User: The target is a homeobox domain-containing protein from Bilateria, and the binder is an antibody Fv with a VH and a VL chain. Residues are numbered sequentially along each chain.
Target sequence: MQSTRVRTVLNEKQLMTLKACYAANARPDAMMKEHLVEMTGLSPRVIRVWFQNKRCKDKKRQIAMKHLQQKAETV
Starting design: VH: EVQLQESGPSLVKPSQTLSLTCSVTGDSITNHLWNWIRKFPGNKLEYMGYILKSGLTLYNPSLESRISITRDTSKNQYYLQLNSVTTEDTATYFCARQPVFEALEYWGQGTTLTVSS VL: QAVVTQESALTTSPGETVTLTCRSSTGAVTPVPLANWVQEKPDHLFTGLIGGMNDRAPGVPARFSGSLIGDKAALTITGAQTEDEAIYFCALLYGLTWVFGGGTKLTVL

Modelled complex:
């Protein structure tokens, strides 16, 4: 028997709310997360993981852009 | 029908505390999100903050050191306090009801407050 | 700090379609369908028009619709009426608070 973990799917309103908060503060404290829980209905874990993944994605983008800039400078 | 009405003094001296009341009829303030917004001379709007149905508050960062939003659910009223006012706080103040992130659907008629010696 | 930009003024005629736009000029705020549109008529008469995922507030005529056009939030009035002459503010979400634009004065001649 195969175990299947249900992934949380964010609707557009929830996603845009998290993005708006992230633009102002990429590392929300406990009180801000409480607001997000009430406003989105998402669990604290889903919110925490979403912020962690967003920060990771942005860091990868920054590294890739630095690499492209360095390559252009050596040409 | 939902109605909001702002009330409070029309004149406050610099360095004092501005205190306003929003009285709500036709709905309970334990529903939805309840906002304060102000309109300056020169027709600029500034969002000031909200109180959630749970009682949690969030404020515009520019006001965070001076602002307090509270409520009295038994009177169906919520309140704005703004400390240490200056003439730059002269504005018309509005309360507004909002289902979370929906339209700011119902507004009070506004109350004009002047900060002057 | 986020700055929200709107047209200062637009003129239309009864029966015409007009579109008002709203965008963040800083690039720090992602254009979002969570724009709020508010109408101001004389004597500080404010009413909400559009919020959420472009949902009309109760009692708002169907001629008002919200949309996303590129990186801008947009309010379209399909078949403008003389009573639609007003100032229209948009607000974009930044953090969990709103940043208002400067307002668009719509004249219906």
């Amino acid at each position: 028997m195969q175990s299947t973990r249900v992934r949380t799917v964010l609707n557009e309103k929830q996603l845009m709310t998290l993005k708006a908060c992230y633009a102002a503060n990429a590392r929300p404290d406990a009180m801000m997360k409480e607001h997000l829980v009430e406003m989105t209905g998402l669990s604290p874990r889903v919110i925490r993981v979403w912020f962690q993944n967003k920060r990771c994605k942005d860091k990868k983008r920054q590294i890739a852009m630095k690499h492209l800039q360095q390559k252009a400078e050596t040409v | 029908e939902v109605q909001l009405q702002e009330s409070g003094p029309s004149l406050v001296k610099p360095s004092q505390t501005l205190s306003l009341t929003c009285s709500v009829t036709g709905d309970s303030i334990t529903n939805h999100l309840w906002n304060w917004i102000r309109k300056f001379p020169g027709n600029k709007l500034e969002y000031m903050g909200y109180i959630l149905k749970s009682g949690l508050t969030l404020y515009n960062p520019s006001l965070e050191s001076r602002i307090s939003i509270t409520r009295d659910t038994s009177k169906n009223q919520y309140y704005l306090q703004l400390n240490s006012v200056t003439t730059e706080d002269t504005a018309t103040y509005f309360c507004a009801r909002q289902p979370v992130f929906e339209a700011l659907e119902y507004w009070g008629q506004g109350t004009t407050l002047t900060v002057s010696s | 700090q986020a700055v929200v930009t709107q047209e200062s003024a637009l003129t239309t005629s009864p029966g015409e379609t007009v579109t008002l736009t709203c965008r963040s000029s800083t690039g720090a705020v992602t254009p979002v369908p969570l724009a709020n549109w508010v109408q101001e008529k004389p004597d500080h008469l404010f009413t909400g028009l559009i919020g959420g995922m472009n949902d009309r507030a109760p009692g708002v005529p169907a001629r008002f619709s919200g949309s996303l056009i590129g990186d801008k939030a947009a309010l379209t009035i399909t078949g403008a009426q003389t009573e639609d002459e007003a100032i229209y503010f948009c607000a974009l979400l930044y953090g969990l608070t709103w940043v208002f634009g400067g307002g668009t004065k719509l004249t219906v001649l």
How does the starting design sit?

Reply: It lies across two helical stretches of the target, residues 12 to 24 and 32 to 39. Everything here, structures and binding effects alike, is computed, not measured. VH covers the second stretch: Tyr50, Leu52, Ser54, Leu56, Thr57 and Leu58 meet target Glu34, His35, Glu38 and Met39. VH Phe101 packs against target Thr17 and Met39, and VH Glu102 forms a salt bridge with target Lys13. VL mostly covers the first stretch, around target Met16 and Ala20, while VL Leu96 reaches across to target Met32, Leu36 and Met39.

User: The first trial pairs VH p.Leu56Ile in CDR-H2 with VL p.Gly52Arg in CDR-L2. Classify the effect on interface affinity: enhancing, neutral, or detrimental?

Reply: Detrimental, by prediction, so the starting design remains the current lead. VH Leu56 packs on target Glu34 and His35, and VL Gly52 just grazes target Lys13. The model settles on no reliable placement for either new residue. One possible reason is that arginine brings positive charge close to Lys13, which is also positive, but the pair can't be separated.

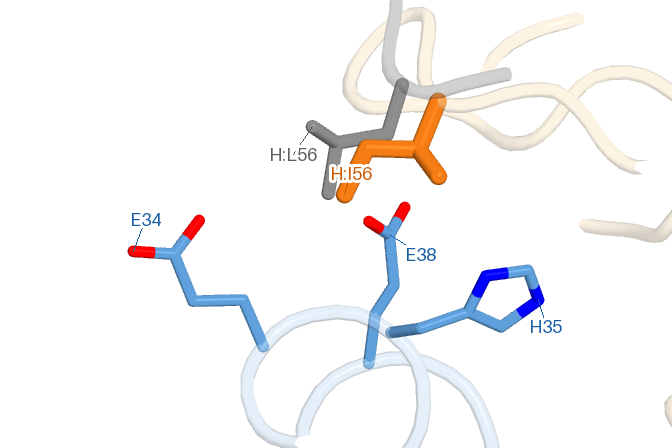
VH p.Leu56Ile near target Glu34, His35 and Glu38, with the old side chain in gray, the new one in orange and the target in blue. Here and below, any dashes link polar atoms that lie close in one sampled model; the text follows the consensus of the predictions, so the two can differ.

User: Next come VH p.Ser54Asn in CDR-H2 and VL p.Pro33Lys in CDR-L1. Do they do anything to binding at all?

Reply: Yes, they are predicted to weaken it, and the current lead stays. VH Ser54 hydrogen-bonds to target Glu38 through both its backbone and its side chain, while VL Pro33 packs on target Met16. The new contacts can't be read with confidence. Lysine may suit greasy Met16 poorly because it is charged, though asparagine could equally be at fault.

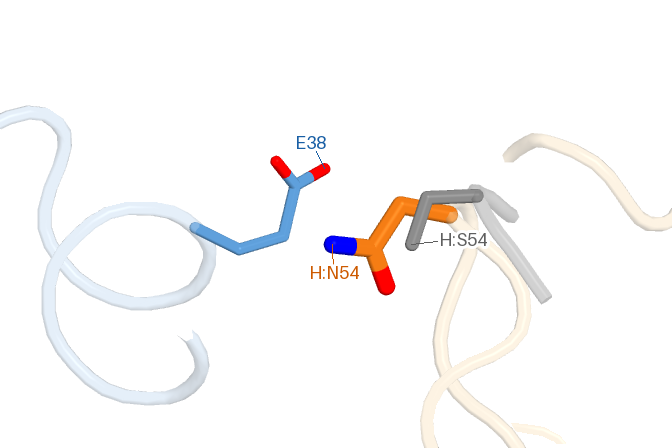
VH p.Ser54Asn near target Glu38.

User: Now a single edit in CDR-H2, VH p.Leu58Thr. Tighter or looser binding?

Reply: Looser, the model expects, and the edit is dropped. VH Leu58 packs on target His35, and the threonine has no dependable modelled position. Threonine is smaller and more polar than leucine, so lost packing may be part of the cost. With no other edit present, the effect belongs to this position.

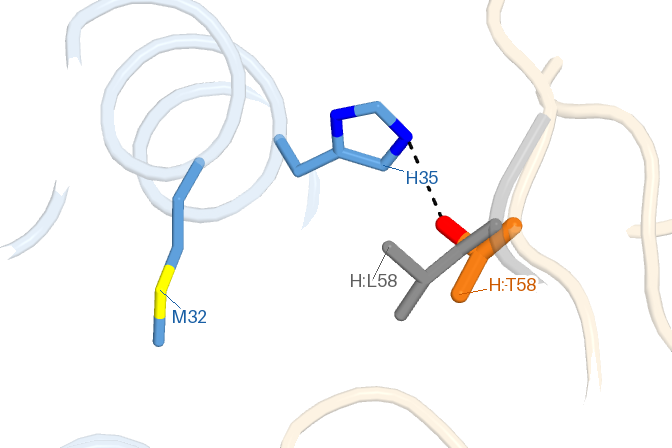
VH p.Leu58Thr near target Met32 and His35.

User: Say what VH p.Thr57Ser, in CDR-H2, and VL p.Leu93Met, in CDR-L3, do together to the interaction with the target.

Reply: Nothing notable; the interaction is predicted to hold, and the current lead is unchanged. VH Ser57 keeps the backbone hydrogen bond to target His35, and VL Met93 still packs on target Ala20. Both swaps are mild, which may be why little changes. Elsewhere, VH Phe101 gains target Lys13 and Thr40, while VH Tyr50 loses its hydrogen bond to His35 and its packing on Met39.

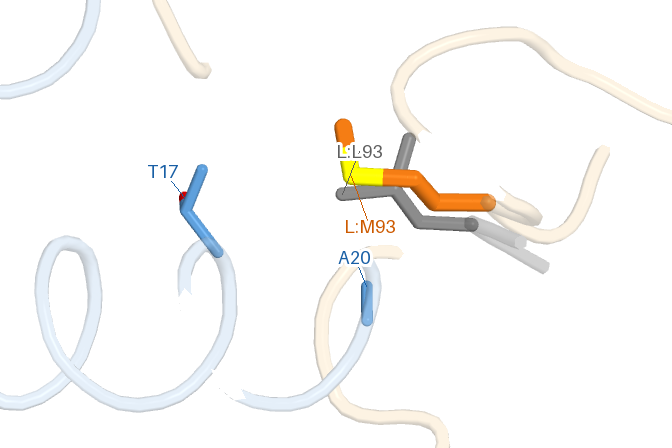
VL p.Leu93Met near target Thr17 and Ala20.

User: What do VL p.Met53Thr in CDR-L2 and VL p.Tyr94His in CDR-L3 do to binding?

Reply: Nothing notable; binding is predicted to hold steady, and the current lead stays. Yet contacts do go: VL Met53 packs on target Glu12 and Lys13, VL Tyr94 packs on target Ala24, and neither replacement keeps a lasting contact. Those side chains may contribute little here. The same shifts at VH Phe101 and Tyr50 appear as in the previous trial.

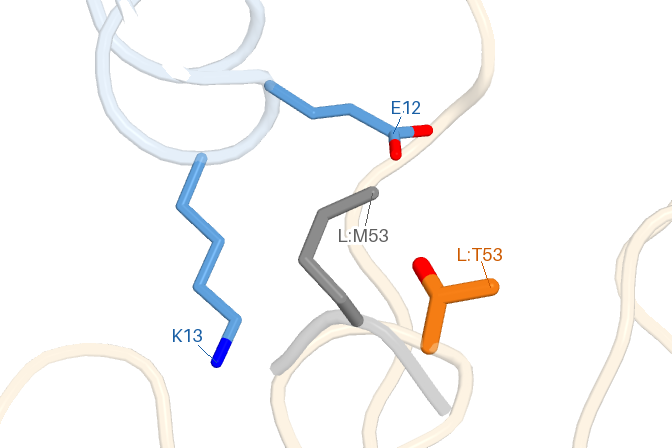
VL p.Met53Thr near target Glu12 and Lys13.

User: This trial joins VH p.Leu56Tyr in CDR-H2 to VH p.Phe101Gly in CDR-H3. Enhancing, neutral, or detrimental for affinity?

Reply: Strongly detrimental, by prediction, so neither edit is kept. VH Leu56 packs on target Glu34 and His35, and VH Phe101 on target Thr17 and Met39. Neither replacement has a trustworthy placement. Glycine has no side chain to fill phenylalanine's space, a likely part of the loss, but tyrosine's share is unknown.

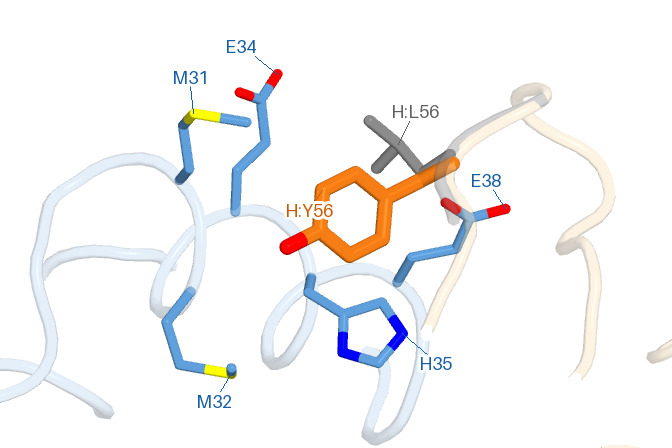
VH p.Leu56Tyr near target Met31, Met32, Glu34, His35 and Glu38.

User: Does pairing VH p.Tyr50Lys in CDR-H2 with VL p.Leu96Arg in CDR-L3 do anything to binding?

Reply: Yes, it is predicted to weaken it greatly, and the current lead stands. VH Tyr50 hydrogen-bonds to target His35 and packs on His35 and Met39; VL Leu96 packs on target Met32, Leu36 and Met39. No confident contacts replace these. The likely problem is two positive charges entering a largely greasy area, though the trial can't say which edit costs more.

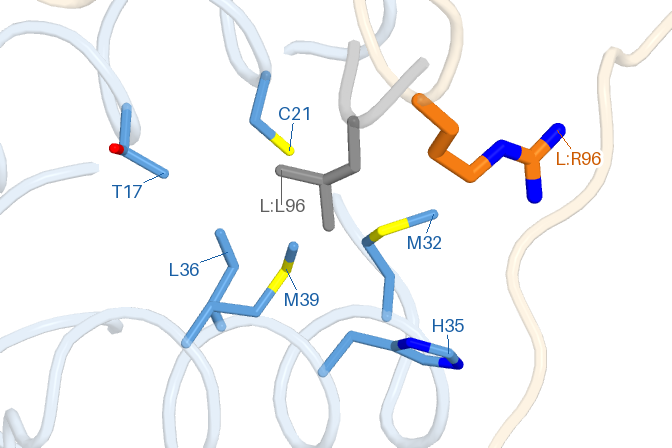
VL p.Leu96Arg near target Thr17, Cys21, Met32, His35, Leu36 and Met39, with the variant laid onto the earlier design's pose.

User: Back to CDR-H2 with VH p.Leu58Ile alone. Does binding get tighter or looser?

Reply: Looser, according to the predictions, and leucine stays in the current lead. VH Leu58 packs on target His35, and the isoleucine can't be placed reliably. Isoleucine is as greasy as leucine and about the same size, so greasiness alone doesn't seem to be enough. The shape of the side chain may matter too.

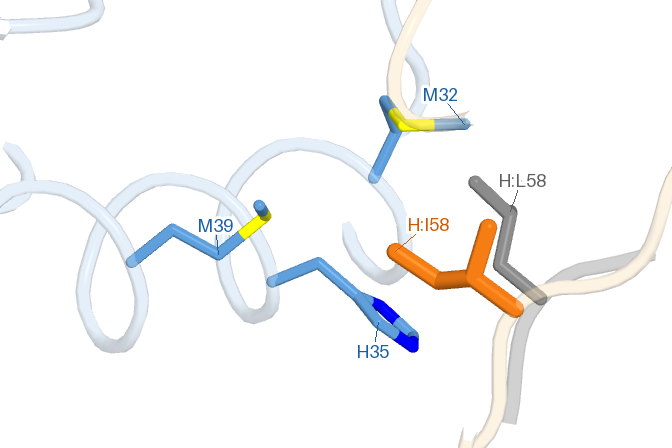
VH p.Leu58Ile near target Met32, His35 and Met39.

User: Say what two CDR-L1 edits, VL p.Val29Ser and VL p.Pro31Asp, do to the interaction with the target.

Reply: They are predicted to tighten it, and the pair becomes the current lead. Neither original residue has a steady target contact, and VL Ser29 still has none. VL Asp31 forms a salt bridge with target Lys19. That pairing of opposite charges is a plausible source of the gain, but the edits came together.

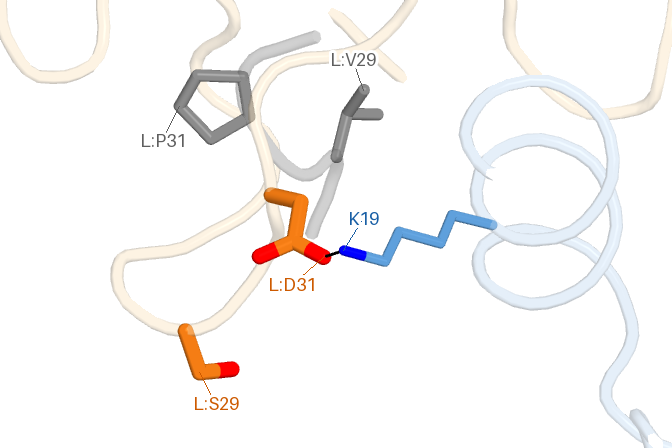
VL p.Pro31Asp and VL p.Val29Ser near target Lys19, with the old binder laid onto the new pose.

User: On top of those, what do VH p.Glu105Asp in CDR-H3 and VL p.Val32Pro in CDR-L1 do to binding?

Reply: They strengthen it, the model predicts, and both join the current lead. The contacts don't explain why. VH residue 105 has no steady target contact before or after, VL residue 32 only grazes target Met16 either way, and VH Tyr50 even loses its packing on target Met39.

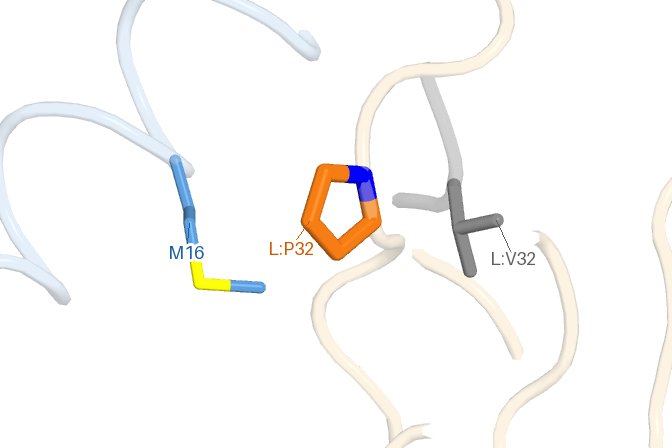
VL p.Val32Pro near target Met16.

User: How would you classify VH p.Leu52His in CDR-H2 with VL p.Leu96Ser in CDR-L3: enhancing, neutral, or detrimental?

Reply: Detrimental, and by a large predicted margin, so the current lead is unchanged. VH Leu52 packs on target His35 and Glu38, and VL Leu96 on target Met32, His35, Leu36 and Met39. Neither new residue gets a clear modelled position. Serine is small and polar, so it probably can't replace leucine's greasy contacts, but histidine may contribute to the loss.

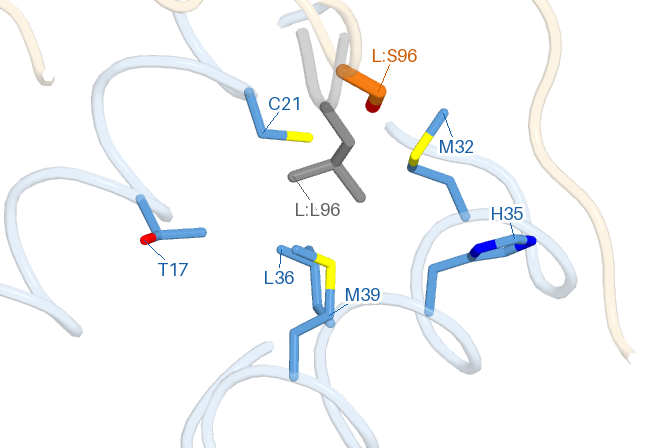
VL p.Leu96Ser near target Thr17, Cys21, Met32, His35, Leu36 and Met39, with the variant laid onto the earlier design's pose.

User: Does VH p.Leu52Ser in CDR-H2, combined with VL p.Asp31Pro in CDR-L1, do anything to binding?

Reply: Not really; it's predicted neutral, and the current lead stays. VH Ser52 swaps leucine's packing on target His35 and Glu38 for a hydrogen bond to Glu38. VL Pro31 still packs on target Lys19 but loses the salt bridge. VH Tyr50 regains target Met39, and VH Phe101 adds target Gln14. These gains may offset the losses, which leaves the salt bridge's own value uncertain.

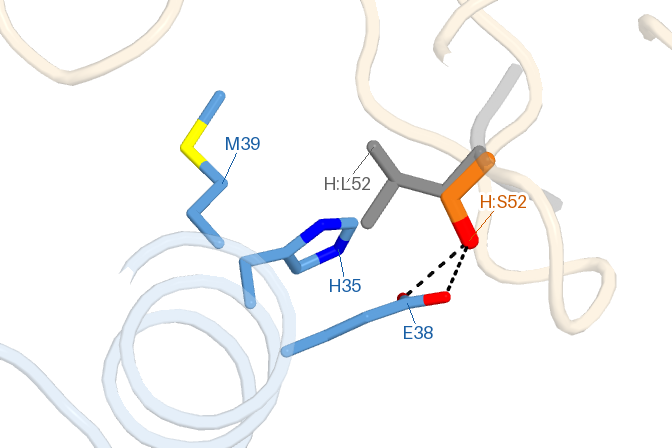
VH p.Leu52Ser near target His35, Glu38 and Met39.

User: Tighter or looser binding after VH p.Phe101Leu, a single edit in CDR-H3?

Reply: Tighter, by prediction, and leucine enters the current lead. VH Phe101 packs on target Lys13, Thr17, Met39 and Thr40; VH Leu101 keeps all but Thr40. A smaller side chain that is still greasy may simply fit this patch better than a bulky aromatic ring. Since nothing else changed, the predicted gain belongs to this edit.

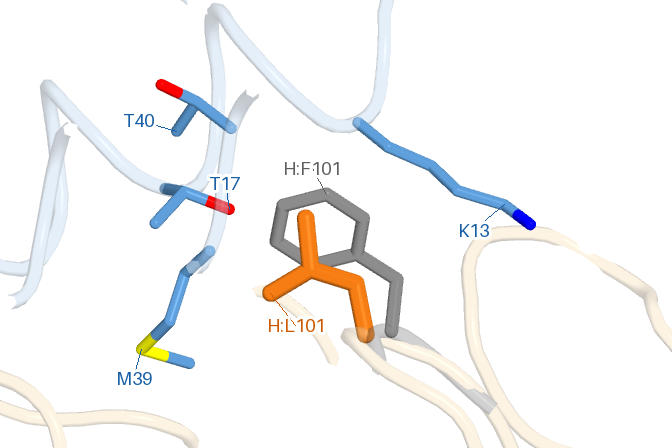
VH p.Phe101Leu near target Lys13, Thr17, Met39 and Thr40.

User: Say what VL p.Met53Thr in CDR-L2 and VL p.Thr97Ile in CDR-L3 do to the interaction with the target.

Reply: Nothing notable; the interaction is expected to hold, and the current lead stays. VL Met53 packs on target Glu12 and Met16, whereas threonine only brushes Met16. VL residue 97 has no steady target contact in either form, and VL Leu96 loses target His35. The methionine's packing may again be worth little.

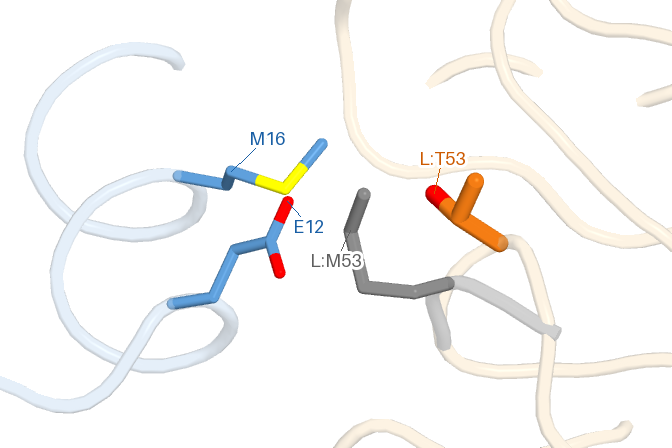
VL p.Met53Thr near target Glu12 and Met16.

User: What do VH p.Leu56Ser in CDR-H2 and VL p.Leu93Thr in CDR-L3 do to binding?

Reply: They weaken it, by prediction, and the current lead is kept. VH Ser56 gains a hydrogen bond to target His35 and still packs there, but loses target Glu34. VL Thr93 keeps target Ala20 and loses Thr17. VL Met53 gains Lys13, but backbone hydrogen bonds from VH Thr57 to His35 and between VL Gly95 and Ala20 disappear, as does VL Tyr94's packing on Ala23. Two smaller, more polar side chains probably pack less well.

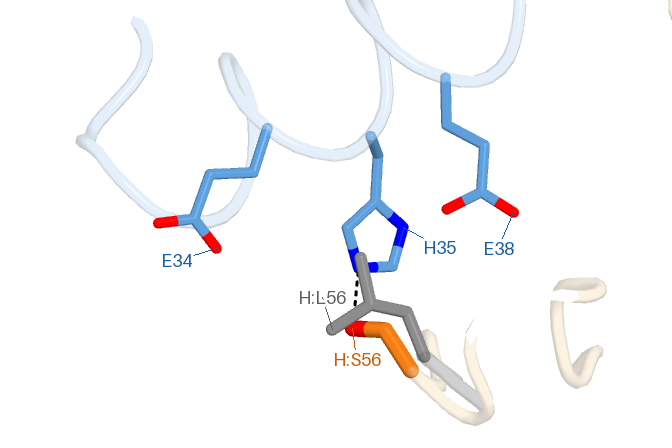
VH p.Leu56Ser near target Glu34, His35 and Glu38.

User: And VH p.Ser54Phe in CDR-H2 with VH p.Leu101Arg in CDR-H3: enhancing, neutral, or detrimental?

Reply: Detrimental, the predictions say, so the current lead stands. VH Phe54 loses both hydrogen bonds to target Glu38, although VH Lys53 gains a salt bridge there. VH Arg101 still packs on target Lys13 and hydrogen-bonds to the backbone of Met39, but gives up packing on Thr17 and Met39. Nearby, VH Leu58 gains His35 and VH Leu52 loses it. Arginine's positive charge beside Lys13 is one likely cost.

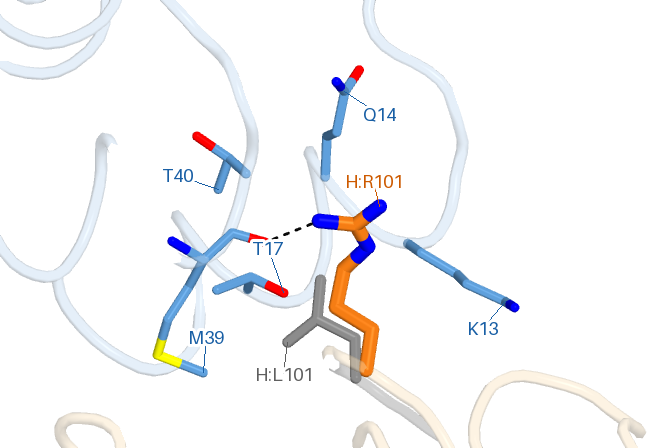
VH p.Leu101Arg near target Lys13, Gln14, Thr17, Met39 and Thr40.

User: Which design is best overall, then?

Reply: The one that first carried VH p.Phe101Leu. It also holds VH p.Glu105Asp and VL p.Val29Ser, p.Pro31Asp and p.Val32Pro. It is predicted to bind far better than the start, with moderate confidence in its modelled interface.
Final design: VH: EVQLQESGPSLVKPSQTLSLTCSVTGDSITNHLWNWIRKFPGNKLEYMGYILKSGLTLYNPSLESRISITRDTSKNQYYLQLNSVTTEDTATYFCARQPVLEALDYWGQGTTLTVSS VL: QAVVTQESALTTSPGETVTLTCRSSTGASTDPPLANWVQEKPDHLFTGLIGGMNDRAPGVPARFSGSLIGDKAALTITGAQTEDEAIYFCALLYGLTWVFGGGTKLTVL

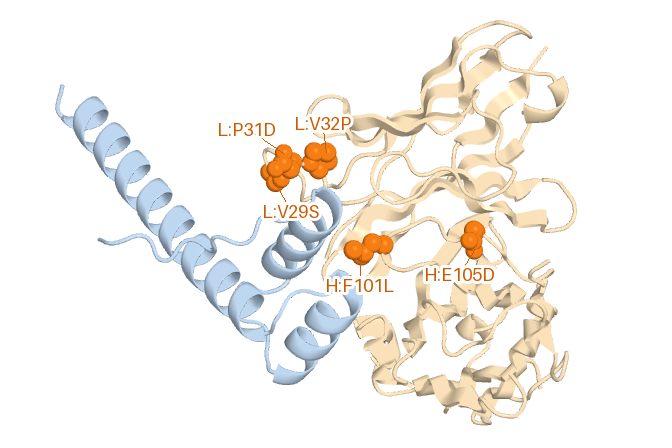
The whole final complex, with the target in pale blue, the binder in pale orange and the side chains that differ from the start as orange spheres.

User: So what does this target want from a binder?

Reply: The predictions favor a greasy center with polar and charged contacts around it. The clearest lessons come from single edits: keep leucine at VH 58, where both threonine and isoleucine look worse, and use leucine rather than phenylalanine at VH 101, against target Lys13, Thr17 and Met39. Glycine and arginine at VH 101 also appear in losing trials, each beside another edit.

Other advice is less certain because edits were paired. Leucine looks worth keeping at VL 96, facing target Met32, Leu36 and Met39, since arginine and serine there both accompany large predicted losses. Leucine at VH 56 and serine at VH 54, which bonds to target Glu38, are also favored, as every trial replacing them does worse. Keep VH Tyr50 by target His35 unless a cleaner test says otherwise.

Acidic residues suit the target's lysines: VH Glu102 pairs with Lys13 and VL Asp31 with Lys19, though the latter's benefit isn't isolated. Avoid adding positive charge near those lysines or in the greasy center. VL Met53 looks tolerant, since threonine is neutral in both its trials, and VH Leu52 remains unsettled: serine is part of a neutral pair, histidine of a much worse one.